# Refining a nanobody against a clostridial recombinase domain

The starting design is a nanobody modelled against the helical face of a resolvase/invertase-type recombinase catalytic domain-containing protein from Clostridium. All structures and binding effects described here are computed, and none has been measured.

Target sequence: METLNMITDKTIALYIRKEHNGENFSTGYGRLQWLRYELEEHEGRIKTFIDDTNEPLKLARLLEEILIGNIDVVLIWSIEDIDEYMFKHLALQCKEKKVSIISFCESYEWINEQVEIIAEKSK

Starting nanobody: QVQLVESGGGLVQPGGSLRLSCAASGSLSRPYTKGWYRQAPGEQRESVASMSNGGRTDYADSVKGRFTISRDNAKNTVALQMNSLKPEDTAVYYCHALLATRRSAKIYWGQGTQVTVSS

Folding the sequences together gives this model.
Amino acid sequence: METLNMITDKTIALYIRKEHNGENFSTGYGRLQWLRYELEEHEGRIKTFIDDTNEPLKLARLLEEILIGNIDVVLIWSIEDIDEYMFKHLALQCKEKKVSIISFCESYEWINEQVEIIAEKSK
Amino acid sequence: QVQLVESGGGLVQPGGSLRLSCAASGSLSRPYTKGWYRQAPGEQRESVASMSNGGRTDYADSVKGRFTISRDNAKNTVALQMNSLKPEDTAVYYCHALLATRRSAKIYWGQGTQVTVSS
Repeated sequence: METLNMITDKTIALYIRKEHNGENFSTGYGRLQWLRYELEEHEGRIKTFIDDTNEPLKLARLLEEILIGNIDVVLIWSIEDIDEYMFKHLALQCKEKKVSIISFCESYEWINEQVEIIAEKSK
Repeated sequence: QVQLVESGGGLVQPGGSLRLSCAASGSLSRPYTKGWYRQAPGEQRESVASMSNGGRTDYADSVKGRFTISRDNAKNTVALQMNSLKPEDTAVYYCHALLATRRSAKIYWGQGTQVTVSS
């Protein structure tokens, strides 16, 4: 996560989706808190997008914000939080808009490899 | 190709109400989401309310409980009922539709309608 330390003045979008309806992000523990610790020293704007187990409306809003140009970095917990169809769009638009995707669970290199594969298949 | 046309903006006193409506002209594929953004002078365009194809809704925290997004019975229009309006709601309101096709994602925007809340 040292990559985040190099992005001090950027707008970071934090995206996470509940794994089940009983997951409580208000406790100060768990996956959301770990993501927030990674952003503790970030001095720029942080926009938080939290979806429950239902249709992921906040993910769609995140994609819209990227298309508008409001987002510089996307921080996720895991690619597994994002269905394959929407991740394809997220990857393509992030590449076009030069928005970095960083994951807590997957390496930066592996995420970038997936983005490049998706971009090649969309040509 | 697709054009979104807003109506219903205007000048209103604090505490008043307005209803915005948005119609699509032309052939519009079924959008992934549709709804409303707003932009005040010098500010970024921000989401106000959105609705998924399945009818789920999402609202900005600043408008929850005051604004309601809805669809027409024909499901080809979207409306925003704006109650208990405050001066900070003053902005140009834009209807939008997010299309996420197999090959691309794109936002279609209306031209915007001015909402002014002033005493």

Residues are numbered sequentially along each chain, without an antibody numbering scheme.

The binder's T33, Y37 and H96 hydrogen-bond to the target's E64, while its L98, I107 and W109 pack along the target helix carrying E64, L67 and I68. In CDR1, Y32 rests on the target's A60 and M86. CDR2 meets the target from D52 to K58, and the CDR3 backbone hydrogen-bonds to the target's Y85, K88 and H89. Framework residues Q44 and R45 reach the region around the target's N70.

Each design makes several replacements in the incumbent, the best design so far. Replaced residues are always the binder's, and the residues they touch are the target's.

## The loops flanking the central helix

The first design combines G54K, T101Y and R102D. G54 only grazes the target's E55, while T101 and R102 hydrogen-bond through their backbones to H89 and K88. Predicted binding is essentially unchanged, so the starting design remains the incumbent. K54 packs against E55, Y101 loses the bond to H89, and D102 keeps the bond to K88. Neither new charge forms a salt bridge, and small gains and losses may cancel.

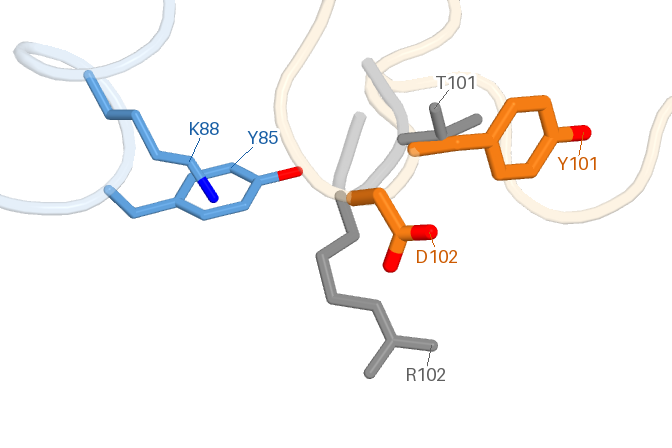
R102D and T101Y near the target's Y85 and K88, with old side chains in gray, new ones in orange and target residues in blue. The close-ups each come from a single predicted structure, whose polar contacts are dashed; the text goes by what most predictions agree on, which may be fewer bonds.

Next come Y32H, N53H, G54A and I107L. Y32 packs on the target's A60 and M86, N53 and G54 brush E55, and I107 lies against E64 and L67. The modelled interaction gets weaker. L107 adds contact with I68 and positions 53 and 54 stay peripheral, but H32 finds no stable partner. The smaller, more polar ring may be a poor substitute for tyrosine on this nonpolar patch.

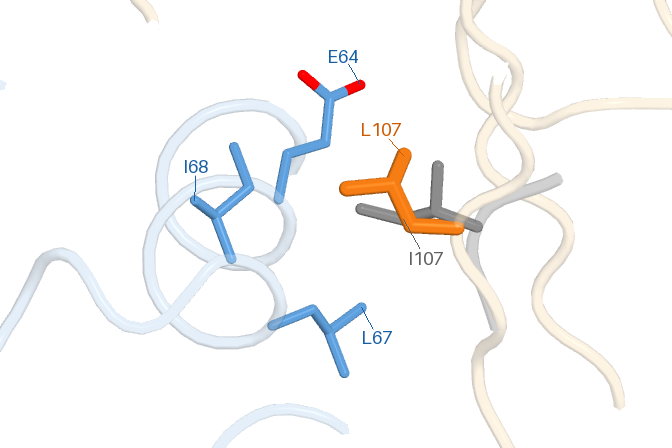
I107L beside the target's E64, L67 and I68.

Another design carries T33F, S52N, L98T and I107Y. T33 and S52 hydrogen-bond to the target's E64 and E55 respectively, L98 packs on E64, and I107 on E64 and L67. Predicted binding is greatly reduced, and the model cannot place the binder reliably. With no contacts to read, one can only suspect that changing three neighbours of E64 together, two of them to bulky rings, spoils the fit.

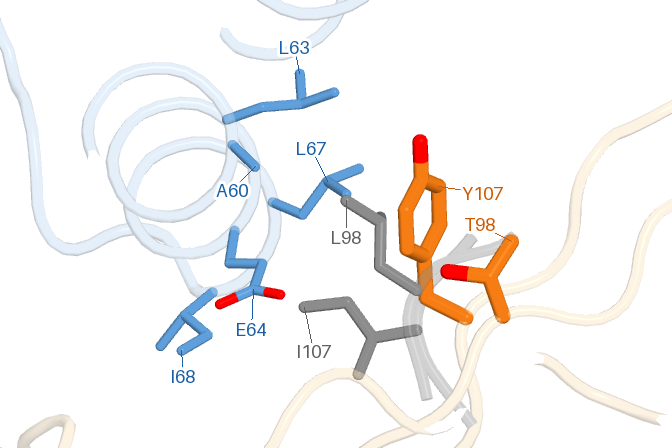
I107Y and L98T laid onto the earlier design's pose, with the target's A60, L63, E64, L67 and I68.

S52T, R56S, R103T and A105P alter CDR2 and CDR3. S52 bonds to the target's E55. R56 forms a salt bridge with the target's D52, packs on N54 and bonds to the E55 backbone. R103 has no lasting contact, and A105 packs on H89. This combination weakens the modelled interaction.

T52 keeps its bond and adds L57, T103 skims the surface, and P105 reaches Q93 as well as H89. Serine at 56, however, is too short to reproduce the arginine's contacts. The binder's Y32 also shifts from A60 to H89, while its Q44 and A100 lose bonds to K47 and Y85. These scattered losses probably outweigh the added packing.

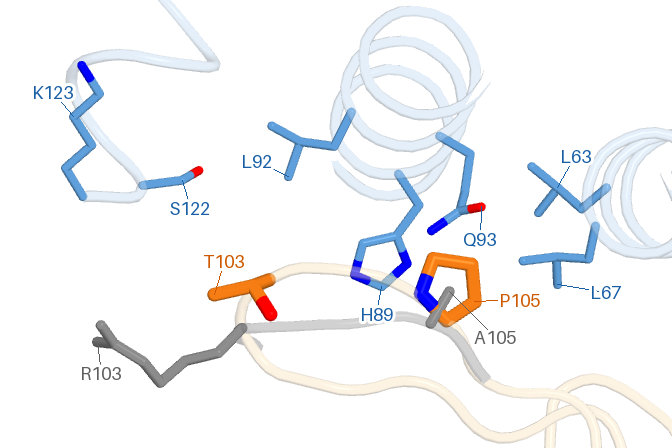
A105P and R103T among the target's L67, H89, L92, Q93 and S122.

## CDR3 and the surface around the target's H89

L98Y, T101Q and A105M all fall in CDR3, where L98 packs on the target's E64, the T101 backbone bonds to H89, and A105 rests on H89. The modelled interaction becomes much weaker. Y98 packs on L63, E64 and L67 and hydrogen-bonds to Q93, M105 stays on H89, and Q101 loses the backbone bond. The contacts do not explain so large a drop, though the bigger side chains might strain the loop.

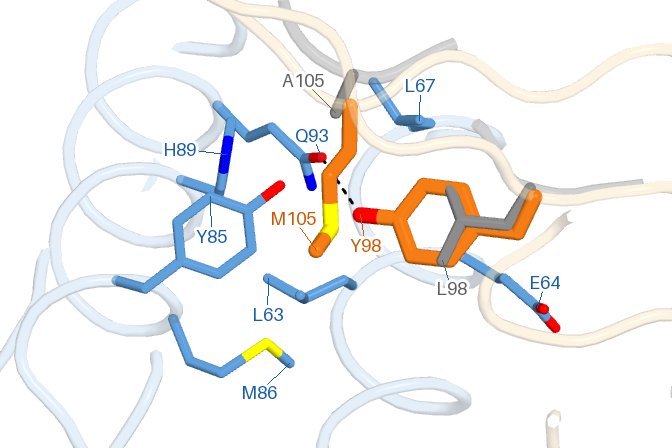
L98Y and A105M with the target's L63, E64, L67, H89 and Q93.

The following design makes Y32F, N53L, R102V and S104V. Y32 sits on the target's A60 and M86, and the R102 backbone bonds to K88. N53 and S104 make only glancing contact with E55 and H89. Predicted binding is sharply reduced, with no dependable pose. All four replacements remove polar groups, and valine may restrict the CDR3 backbone, but the cause cannot be singled out.

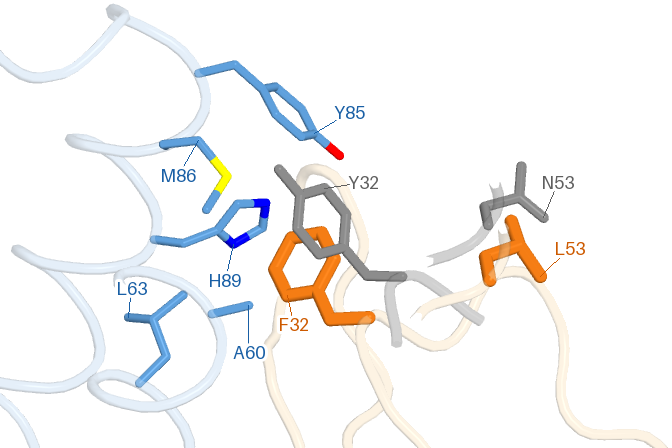
Y32F and N53L, shown with the target's A60, L63, Y85, M86 and H89.

Now consider P31M, A100L and A105S. P31 has no steady partner, A100 bonds through its backbone to the target's Y85, and both alanines pack on H89. Predicted binding is improved, and this design becomes the incumbent, carrying all three replacements forward.

L100 no longer shows the backbone bond but packs against L63, Y85, M86 and H89, a largely nonpolar surface well suited to leucine. S105 packs on Q93 and hydrogen-bonds to it, which alanine's methyl group cannot do. M31 remains without stable contact. The CDR3 replacements are the likelier contributors, although neither is tested alone.

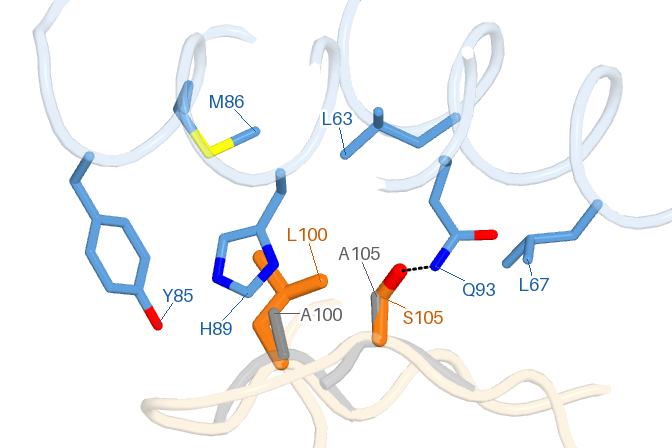
A100L and A105S against the target's L63, Y85, M86, H89 and Q93.

## The target's E64 and its neighbours

The new incumbent receives T33M, T101L, R103I and S104H. T33 hydrogen-bonds to the target's E64 and the T101 backbone to H89. R103 lightly touches L92 and S122, and S104 grazes H89. The result is a weaker modelled interaction. L101 keeps its backbone bond, I103 packs on S122, and H104 stays marginal. M33 spreads over L57, A60, R61 and E64 but loses the hydrogen bond, and the binder's H96 stops packing on E64. Extra packing seems unable to compensate for a lost polar partner of this carboxylate.

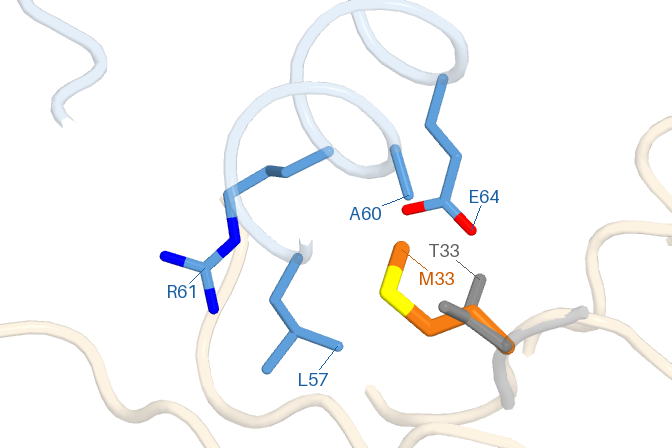
T33M beside the target's L57, A60, R61 and E64.

T33V, H96F and S105K replace two residues that hydrogen-bond to the target's E64, along with the serine bonded to Q93. Here predicted binding is reduced. K105 keeps a bond to Q93 and packs on H89, but V33 makes only faint contact and F96 packs on E64 without bonding. Nearby contacts rearrange too, with the binder's Y32 trading M86 for L57. Valine has nearly threonine's shape without its hydroxyl, so a plausible cost is leaving E64 covered but short of hydrogen-bond donors.

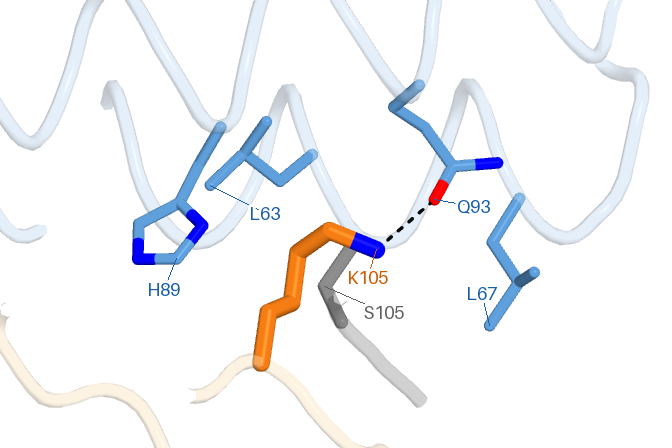
S105K near the target's L63, L67, H89 and Q93.

## CDR1 and the target's A60 and M86

In the design with Y32S, R102Y and S104R, the outgoing residues provide packing on the target's A60 and M86, a backbone bond to K88 and a light touch on H89, respectively. The modelled interaction weakens. Y102 and R104 behave much like their predecessors, whereas S32 holds no steady contact. As with histidine earlier, the missing tyrosine packing is the likeliest explanation.

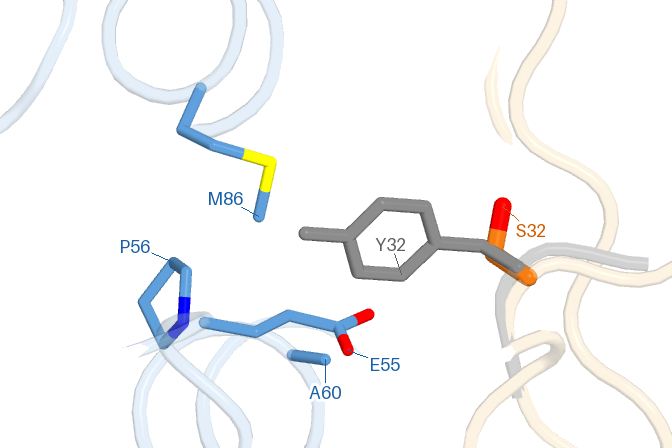
Y32S with the target's E55, P56, A60 and M86.

Y32L, L98I and S104P come next. Y32 covers the target's A60 and M86, L98 packs on A60 and E64 in this incumbent, and S104 skims H89. Predicted binding is heavily reduced, and no trustworthy pose emerges. Keeping positions 32 and 98 hydrophobic does not preserve the complex in this combination. Their exact shapes may matter, or proline may distort CDR3.

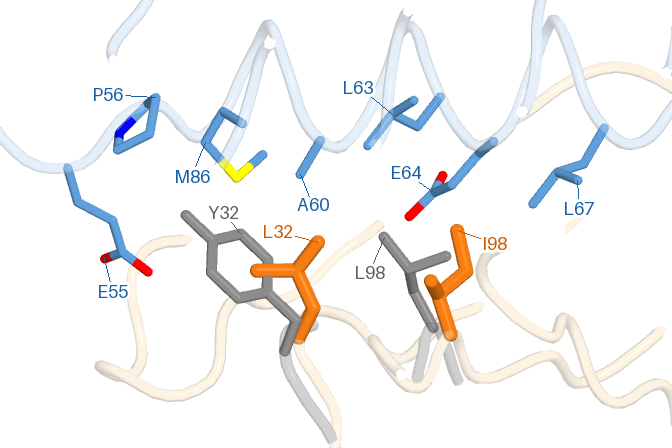
L98I and Y32L with the target's A60, L63, E64, L67 and M86.

## CDR2 and the charged edges

One design joins Y32H, D58W, T101V and I107Y. The binder's D58 packs on the target's L57 and K58 and now forms salt bridges with K58 and R61. Y32 packs on A60 and M86, T101 bonds to H89, and I107 lies on E64 and L67. The modelled interaction is far weaker, leaving the binder's placement uncertain. Tryptophan cannot supply the aspartate's charge pairing, but Y32H and I107Y also appear in other weakened designs, so the responsibility may be shared.

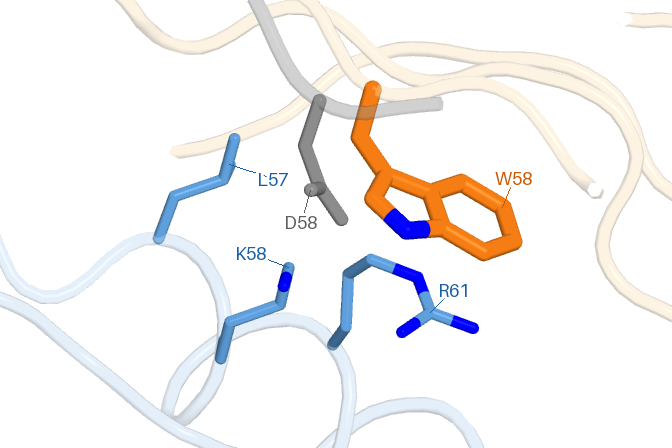
D58W beside the target's L57, K58 and R61.

Another combines R30G, S52N, G54R and R102E. R30 and G54 have no stable contacts in the incumbent, S52 bonds to the target's E55, and the R102 backbone bonds to K88. The modelled interaction gets stronger, and all four replacements pass into a new incumbent.

R54 forms a salt bridge with E55, and E102 adds one with K88 while keeping the backbone bond. N52 gives up E55 to pack on L57, and G30 stays out of contact. There are costs: the binder's R56 loses its links to the target's D52 and E55, and its D58 leaves L57. The new charge pairs probably outweigh these. K54 and D102 formed no such bridges earlier, which suggests that reach and geometry matter along with charge. S52N also appeared in a much weaker design, a reminder that a group's outcome does not judge each member.

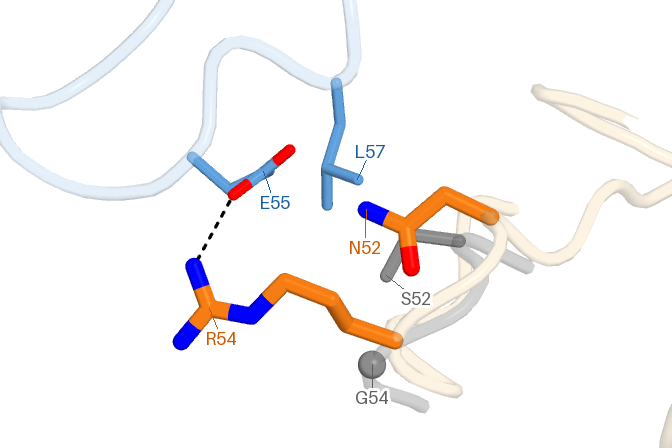
S52N and G54R next to the target's E55 and L57.

From this incumbent come T33K, N52Y and R56W. T33 bonds to the target's E64, while N52 and R56 both pack on L57. Predicted binding is reduced by a wide margin. The new contacts look attractive: K33 forms a salt bridge with E64, Y52 bonds to the L57 backbone and packs on L57 and A60, and W56 packs on E55 and L57. However, the binder's D58 and H96 lose their packing on K58 and E64. Crowding is possible, but the contacts leave the size of the drop unexplained.

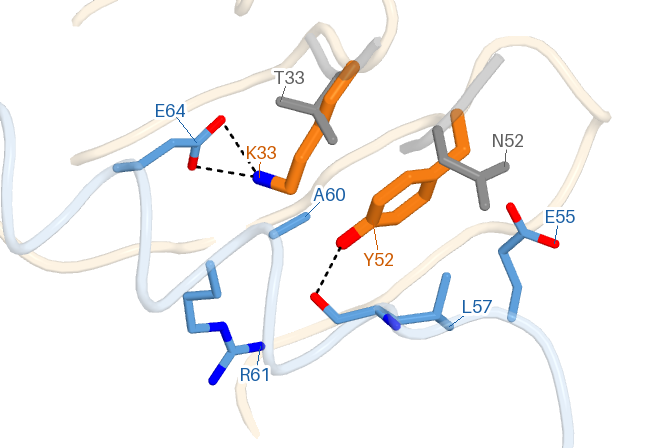
T33K and N52Y among the target's E55, L57, A60, R61 and E64.

T33D, T101K and S105H replace residues that hydrogen-bond to the target's E64, H89 and Q93, respectively. The modelled interaction is weaker than the incumbent's. D33 gains a salt bridge with R61 but brings a negative charge close to E64. H105 bonds to H89 in place of Q93, and K101 loses its backbone bond. The binder's L100 also stops packing on Y85, and its E102 packs on K88 but loses the backbone bond there. Charge repulsion and a displaced CDR3 could both contribute.

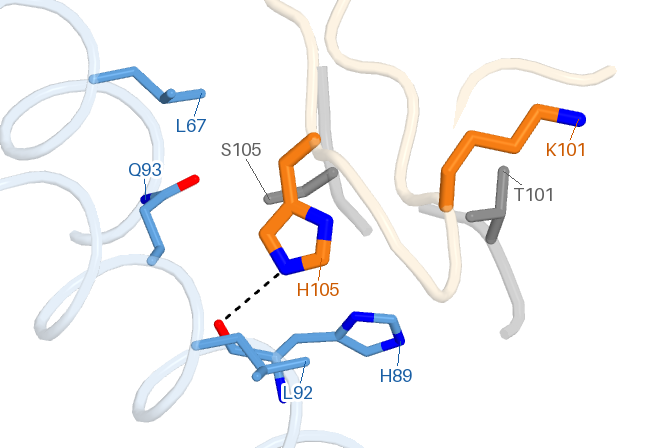
S105H and T101K with the target's L67, H89, L92 and Q93.

## What this target wants from a binder

The best design overall carries R30G, P31M, S52N, G54R, A100L, R102E and A105S. Its predicted binding is improved over the start, and its interface is modelled with confidence.

Final nanobody: QVQLVESGGGLVQPGGSLRLSCAASGSLSGMYTKGWYRQAPGEQRESVASMNNRGRTDYADSVKGRFTISRDNAKNTVALQMNSLKPEDTAVYYCHALLLTERSSKIYWGQGTQVTVSS

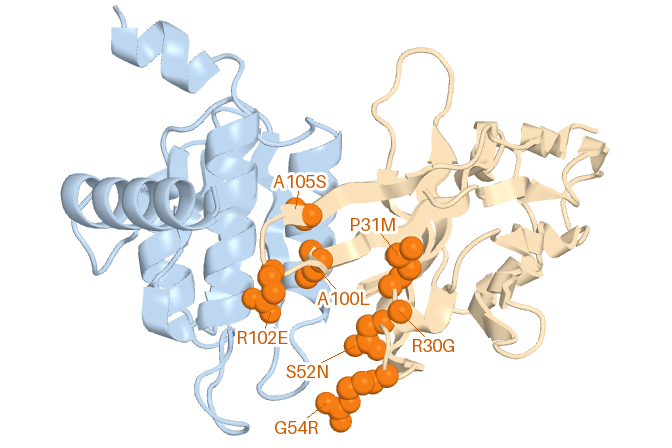
The whole final complex, with the target in pale blue, the binder in pale orange and side chains that differ from the start as orange spheres.

At the centre, the predictions favor keeping the binder's T33, Y37 and H96 as hydrogen-bond partners for the target's E64. Around them they favor tyrosine at 32 on the target's A60 and M86, with L98, I107 and W109 along the central helix. Every design that replaces binder position 32, 33, 98 or 107 has reduced predicted binding, though always with other replacements present.

In CDR3, they favor leucine at 100 against the target's Y85, M86 and H89, a small polar serine at 105 for the target's Q93, and intact backbone bonds from 101 and 102. At the edges, they favor complementary charges: arginine at 54 for the target's E55, aspartate at 58 for its K58 and R61, and glutamate at 102 for its K88.

The predictions argue against bulky, nonpolar or acidic replacements at 33, against giving up Y32, and against adding large rings at 98, 107 or in CDR2. Several such designs gain contacts and still have weaker modelled binding, so a new contact is most promising when the network around the target's E64 stays intact.